Substitutions in an antibody Fv against a Nocardiopsis monooxygenase

The target is the antibiotic biosynthesis monooxygenase from Nocardiopsis: MAAETTTQRFAYVLTLQFPMGGMNHFISEATGILDVPTGHSRHVVYQEIRQSMINQAHRQGPAGPPSTIFFDLAPDTL

The starting Fv, with its heavy (HC) and light (LC) chains each numbered sequentially: VH: QVQLVQSGAEVKKPGASVKVSCKASGYYLEDYDLNWVRQATGQGLEWMGGMDPLDGSTGYAQKFQGRVTMTTNTAISTAYMELSSLRSEDTAVYYCVRVIYEEEGTRLHLALDPWGQGTLVTVSS VL: QSVLTQPPSASGTPGQRVTISCSGSSSNIGSNSVSWYQQLPGTAPKLLIYSNNKRPSGVPDRFSGSKSGTSASLAIGGLQSEDEADYYCAAEDSSSIAYEVFGGGTRLTVL

All structures and outcomes here are a model's predictions, plausible but unverified by measurement.

Problem 1. Is predicted binding better after HC L54K + HC S57E, or not?

Solution. Not. It is far worse. In the starting design, HC L54 in CDR-H2 rests against target R50, while HC S57 has no lasting contact. The variant cannot be placed reliably on the target, so its contacts are unknown. A lysine beside an arginine may be repelled, but either substitution could be responsible. The starting design remains the reference, the best design so far, on which the next round builds.

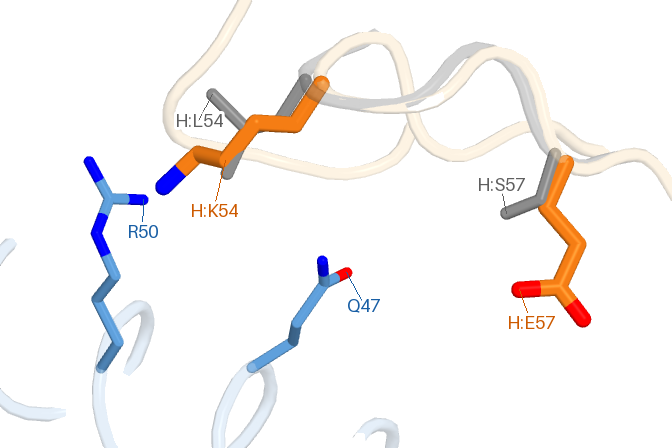
HC L54K + HC S57E laid onto the reference pose near target Q47 and R50, with old side chains gray, new ones orange and target residues blue. These views use one predicted model apiece and draw its polar contacts as dashes; some don't hold up in repeat predictions, and the text doesn't count them.

Problem 2. Does HC T106H + LC A98G give better predicted affinity than the reference has?

Solution. No, about equal, and neither is kept. In CDR-H3, histidine preserves the backbone-to-backbone hydrogen bond that HC T106 makes with target D35. It gives up threonine's other bond to D35 and some packing, but bonds to the backbone of target I33, perhaps an even trade. LC position 98 has no steady contact either way.

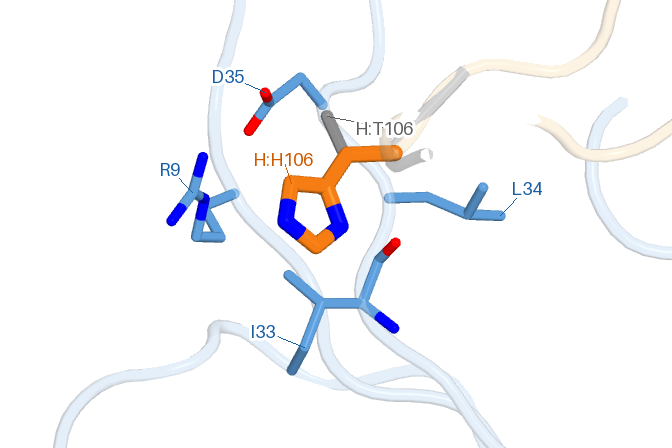
HC T106H beside target R9, I33, L34 and D35.

Problem 3. Up, down, or flat: modelled binding after HC D31Y + HC I100H?

Solution. Far down. In the reference, HC D31 in CDR-H1 forms a salt bridge with target R50 and lies against I54 and P65, while HC I100 in CDR-H3 meets target N55. The larger rings may fit poorly, but the variant has no dependable pose to show this. Both are discarded.

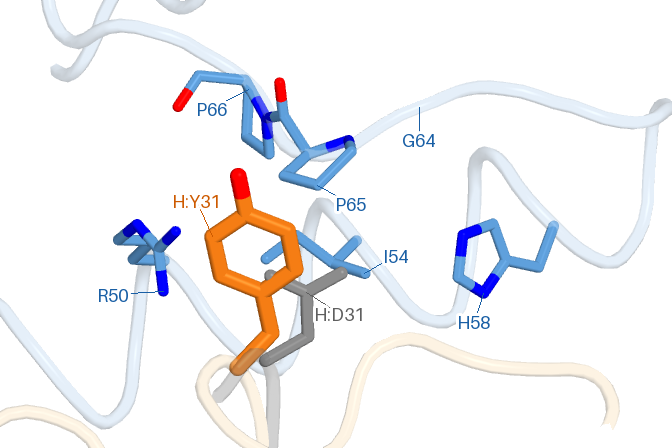
HC D31Y overlaid on the reference pose near target R50, I54 and P65.

Problem 4. Can you tell me whether predicted binding gets worse or better with HC E103I + HC T106H?

Solution. Better, most likely. HC E103 in CDR-H3 hydrogen-bonds to target Y12 and S52 and touches L34, whereas isoleucine packs against target Y12 and I49. HC H106 keeps the backbone pairing with target D35 and now bonds to R9, although HC E102 loses its bond to target N55. A nonpolar side chain plausibly suits the greasy patch around target I49 better than a carboxylate, but HC E103I is not tested alone. Both substitutions enter the reference.

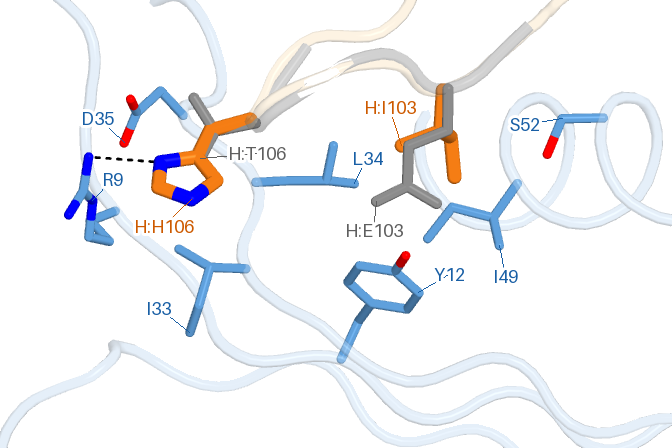
HC E103I + HC T106H among target R9, Y12, I33, D35 and I49.

Problem 5. Is computed binding better after HC E102Y + LC S31N, or not?

Solution. Not better; essentially unchanged. HC Y102 exchanges a salt bridge with target R59 for a glancing contact with S52. In CDR-L1, LC N31 only grazes target T5, to which serine hydrogen-bonds. Both lost interactions therefore seem dispensable, perhaps because water competes for them. The reference stands.

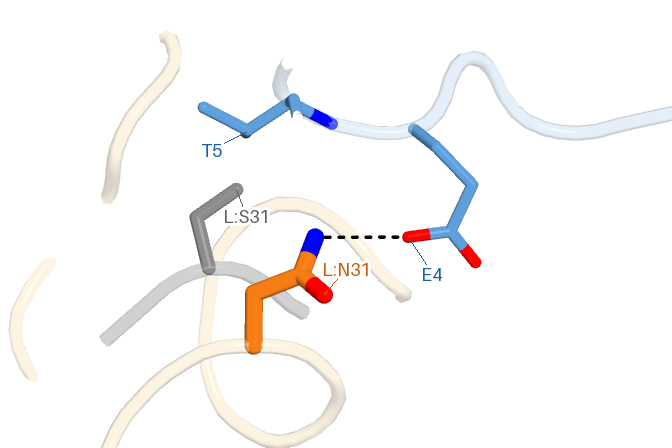
LC S31N beside target E4 and T5.

Problem 6. Does LC S26P + LC S27P give better expected affinity than the reference has?

Solution. No, about the same. These CDR-L1 serines only brush the target's N-terminal stretch. The prolines make no steady contact, and LC S31 loses its hydrogen bond to target T5, again suggesting that this edge contributes little. The prolines are not kept.

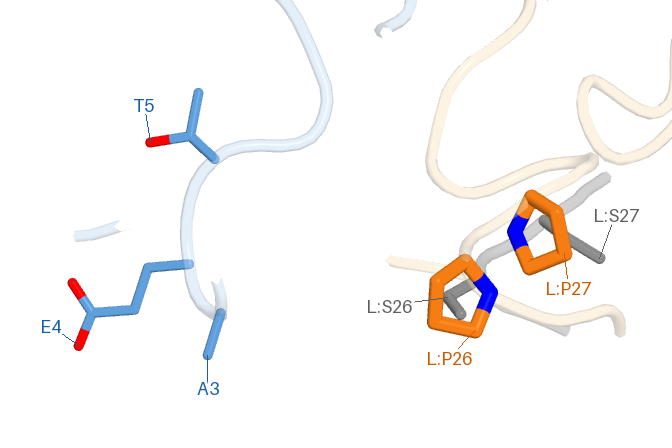
LC S26P + LC S27P near target A3, E4 and T5.

Problem 7. Up, down, or flat: predicted binding after HC Y28M + HC D55Q?

Solution. Down. The HC Y28 ring in CDR-H1 covers target G64 and P65, while methionine reaches only P65. HC D55 in CDR-H2 hydrogen-bonds to target H43 and Q47, while glutamine merely skims Q47. Either loss could outweigh the new bonds that appear at target H58 and N55. The reference is unchanged.

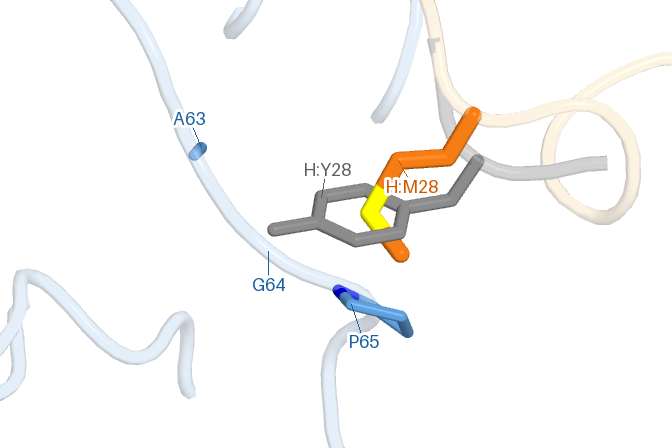
HC Y28M next to target A63, G64 and P65.

Problem 8. Can you tell me whether modelled binding gets worse or better with HC Y28Q + HC Y101S?

Solution. Much worse, most likely, so both are dropped. The reference sets HC Y28 against the target's G64–P65 loop and HC Y101, in CDR-H3, against its helix at E48, Q51 and S52. No trustworthy pose emerges for the variant. Removing both rings probably takes away too much packing surface, though their shares cannot be separated.

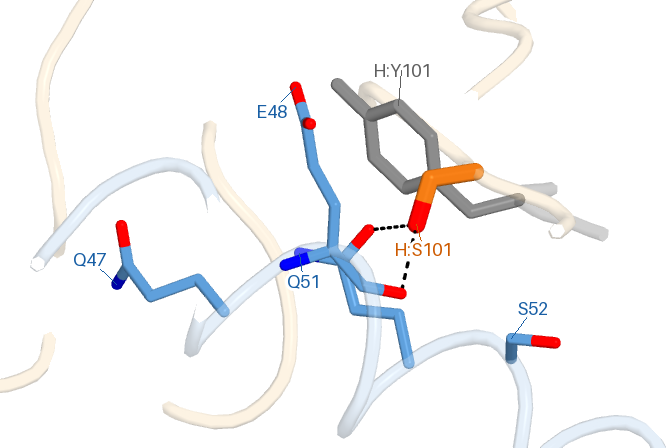
HC Y101S near target Q47, E48, Q51 and S52.

Problem 9. Is predicted binding better after HC D31N + HC L54Y, or not?

Solution. Not. It's worse. HC N31 keeps contact with target I54, loses P65 and bonds to the backbone of A63. HC Y54 leans on target R50, which leucine now hardly reaches, and LC S31 loses its bond to target T5. These mixed changes do not clearly explain the decline. Neither substitution is kept.

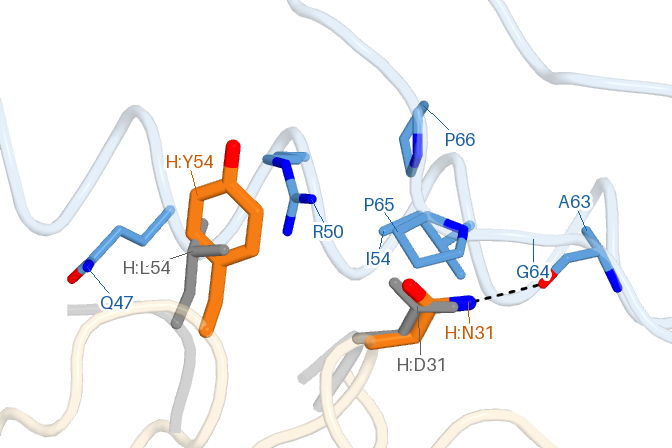
HC D31N + HC L54Y with target R50, I54, A63 and P65.

Problem 10. Does HC Y101F + LC E92R give better computed affinity than the reference has?

Solution. Yes, better. LC E92 in CDR-L3 holds a negative charge close to target E48, and arginine replaces that repulsion with a salt bridge. HC F101 covers target E48, Q51 and S52 just as tyrosine does, so the hydroxyl appears unnecessary. The charge reversal is a natural explanation, though it is not isolated. The pair joins the reference.

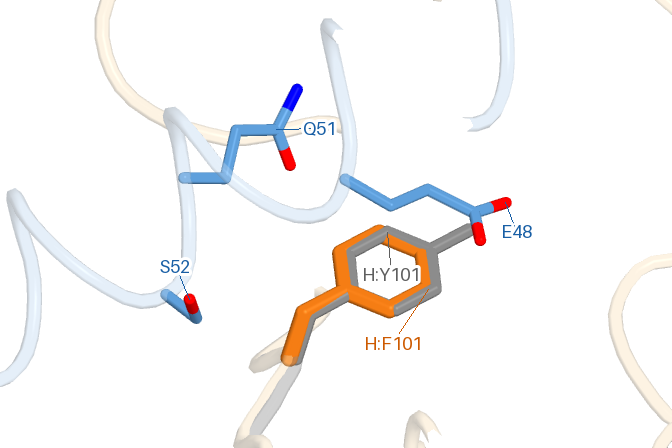
HC Y101F against target E48, Q51 and S52.

Problem 11. Up, down, or flat: expected binding after HC D33E + HC L54M + LC S27L + LC S31Y?

Solution. Sharply down. HC D33 in CDR-H1 hydrogen-bonds to target Q51 through both side chain and backbone, but the longer glutamate scarcely touches it. HC I103 also loses target Y12. Meanwhile HC M54 packs against target R50, LC L27 against P37, and LC Y31 against T7, D35 and P37, with a bond to the D35 backbone. Extra contact at the rim apparently cannot repay a disturbed centre. The reference stands.

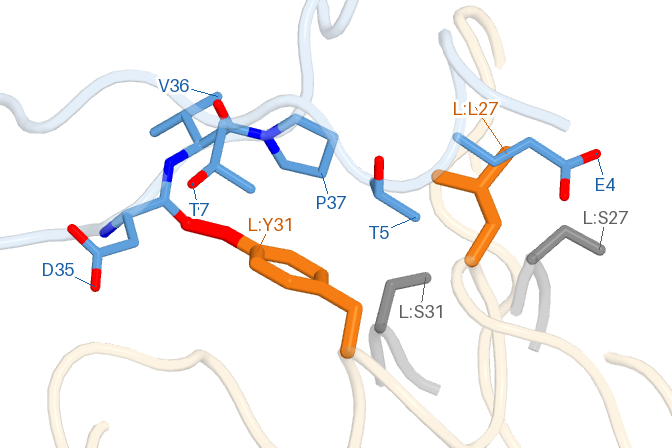
LC S27L + LC S31Y near target T5, T7, D35 and P37.

Problem 12. Can you tell me whether predicted binding gets worse or better with HC Y28L + HC D31L + HC R107W + HC L108I?

Solution. Worse, most likely. HC L31 adds packing with target H58 and G64. HC W107 lies against target T7 and D35, where arginine only grazes L34, and HC I108 keeps leucine's contacts with target L34 and E48. However, HC L28 just skims the loop that tyrosine covers, and HC D33 loses its backbone bond to target Q51. Those losses may dominate. Nothing is carried forward.

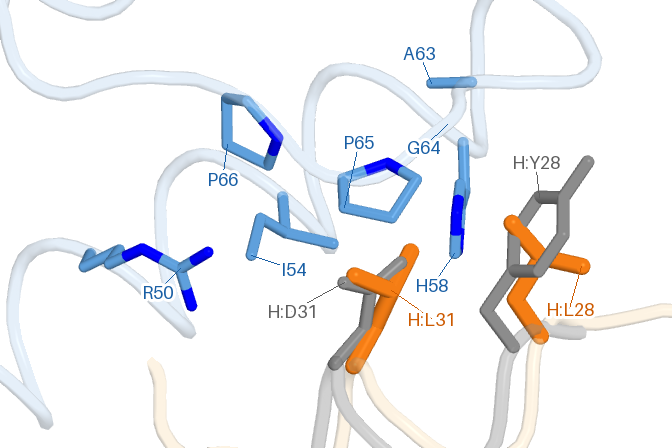
HC Y28L + HC D31L beside target I54, H58, G64 and P65.

Problem 13. Is modelled binding better after HC D31N + HC L54K + HC I100V + LC S94T, or not?

Solution. Not. It's worse, and the set is dropped. HC N31 again trades target P65 for a bond to the A63 backbone. HC V100 settles against target N55, and LC T94 brushes target P37 as serine does. HC K54 brings a positive charge near target R50, a plausible penalty that also fits round 1. HC D33 also loses its backbone bond to target Q51, which may contribute.

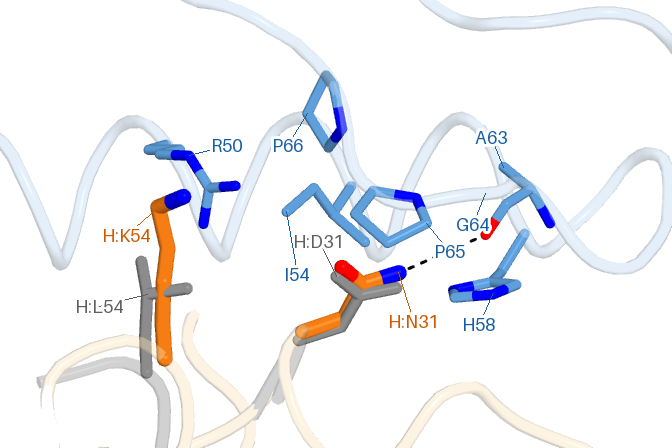
HC D31N + HC L54K near target R50, I54 and A63.

Problem 14. Does HC D31N + HC L108I + LC N32Y + LC S96L give better predicted affinity than the reference has?

Solution. Yes, better. This time HC N31 bonds to the target A63 backbone while retaining both I54 and P65. HC I108 still meets target L34 and E48, LC Y32 gains a faint touch on target P37, and LC position 96 stays out of steady contact. HC Y28, HC I100 and HC H106 gain packing, although HC E102 loses its salt bridge to target R59. Both HC substitutions also occur in poorer variants, so the credit belongs to the combination, which becomes the reference.

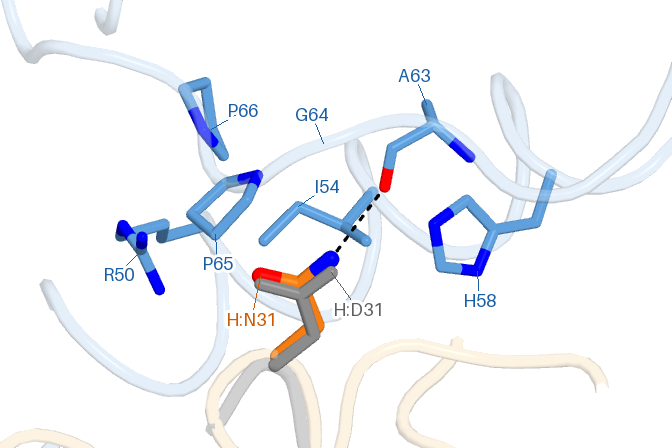
HC D31N beside target I54, A63 and P65.

Problem 15. Up, down, or flat: computed binding after HC N31T + HC F101Y + HC I103P + HC I108L?

Solution. Far down. HC I103 packs against target Y12, I49 and S52, and its backbone bonds to S52. Proline, which lacks a backbone NH and constrains the loop, only grazes target S52 and Q56. HC T31 loses the bond to target A63, and HC H106 loses packing. HC Y101 and HC L108 restore earlier residues with similar contacts, so suspicion falls on the proline and threonine, without proof. The reference holds.

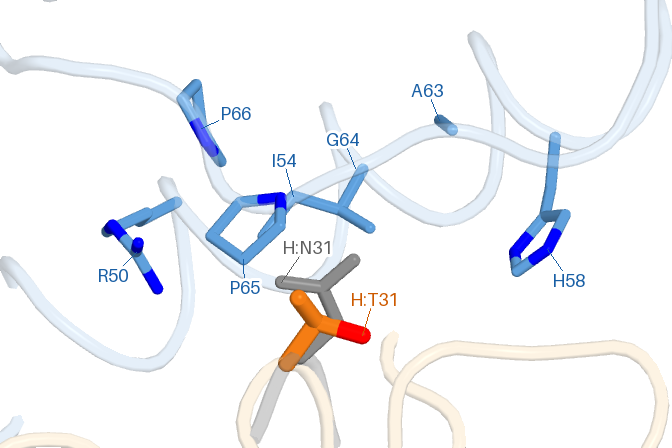
HC N31T near target I54, A63 and P65.

The best design overall comes from round 14 and is predicted to bind far better than the start, with a confidently modelled interface. It carries HC D31N + HC Y101F + HC E103I + HC T106H + HC L108I + LC N32Y + LC E92R + LC S96L.

Its sequence is: VH: QVQLVQSGAEVKKPGASVKVSCKASGYYLENYDLNWVRQATGQGLEWMGGMDPLDGSTGYAQKFQGRVTMTTNTAISTAYMELSSLRSEDTAVYYCVRVIFEIEGHRIHLALDPWGQGTLVTVSS VL: QSVLTQPPSASGTPGQRVTISCSGSSSNIGSYSVSWYQQLPGTAPKLLIYSNNKRPSGVPDRFSGSKSGTSASLAIGGLQSEDEADYYCAARDSSLIAYEVFGGGTRLTVL

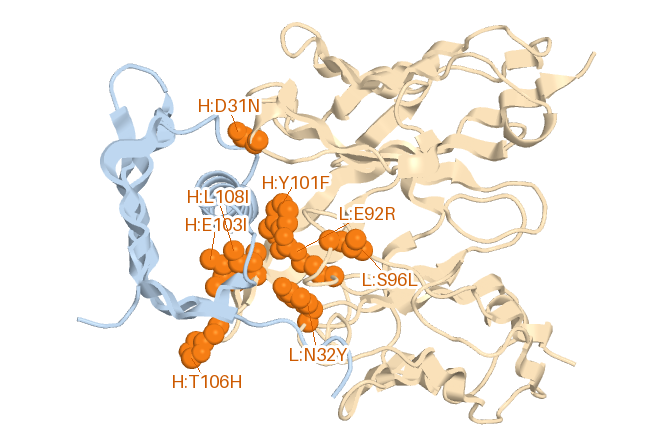
The final complex, with the target pale blue, the binder pale orange and the substituted side chains as orange spheres.

The predictions favor an interface carried mainly by HC. In CDR-H3, they favor an aromatic ring at HC 101 against target E48 and Q51, isoleucine at HC 103 against Y12 and I49, and a branched nonpolar residue at HC 108 against L34. Histidine fits at HC 106, pairing backbones with target D35 and reaching R9. In CDR-H1, they favor tyrosine at HC 28 over the target's A63–P65 loop and, in the final combination, asparagine at HC 31. Short aspartates at HC 33 and HC 55 supply hydrogen bonds to target Q51, H43 and Q47, alongside the never-varied HC Y32 and HC D52. From LC, the clearest preference is a positive residue at 92 facing target E48.

The predictions disfavor variants that put like charges beside target E48 or R50, remove the rings at HC 28 and HC 101, lengthen HC D33 or HC D55, or place proline at HC 103. Added packing at the rim does not appear to make up for weakening the central contacts.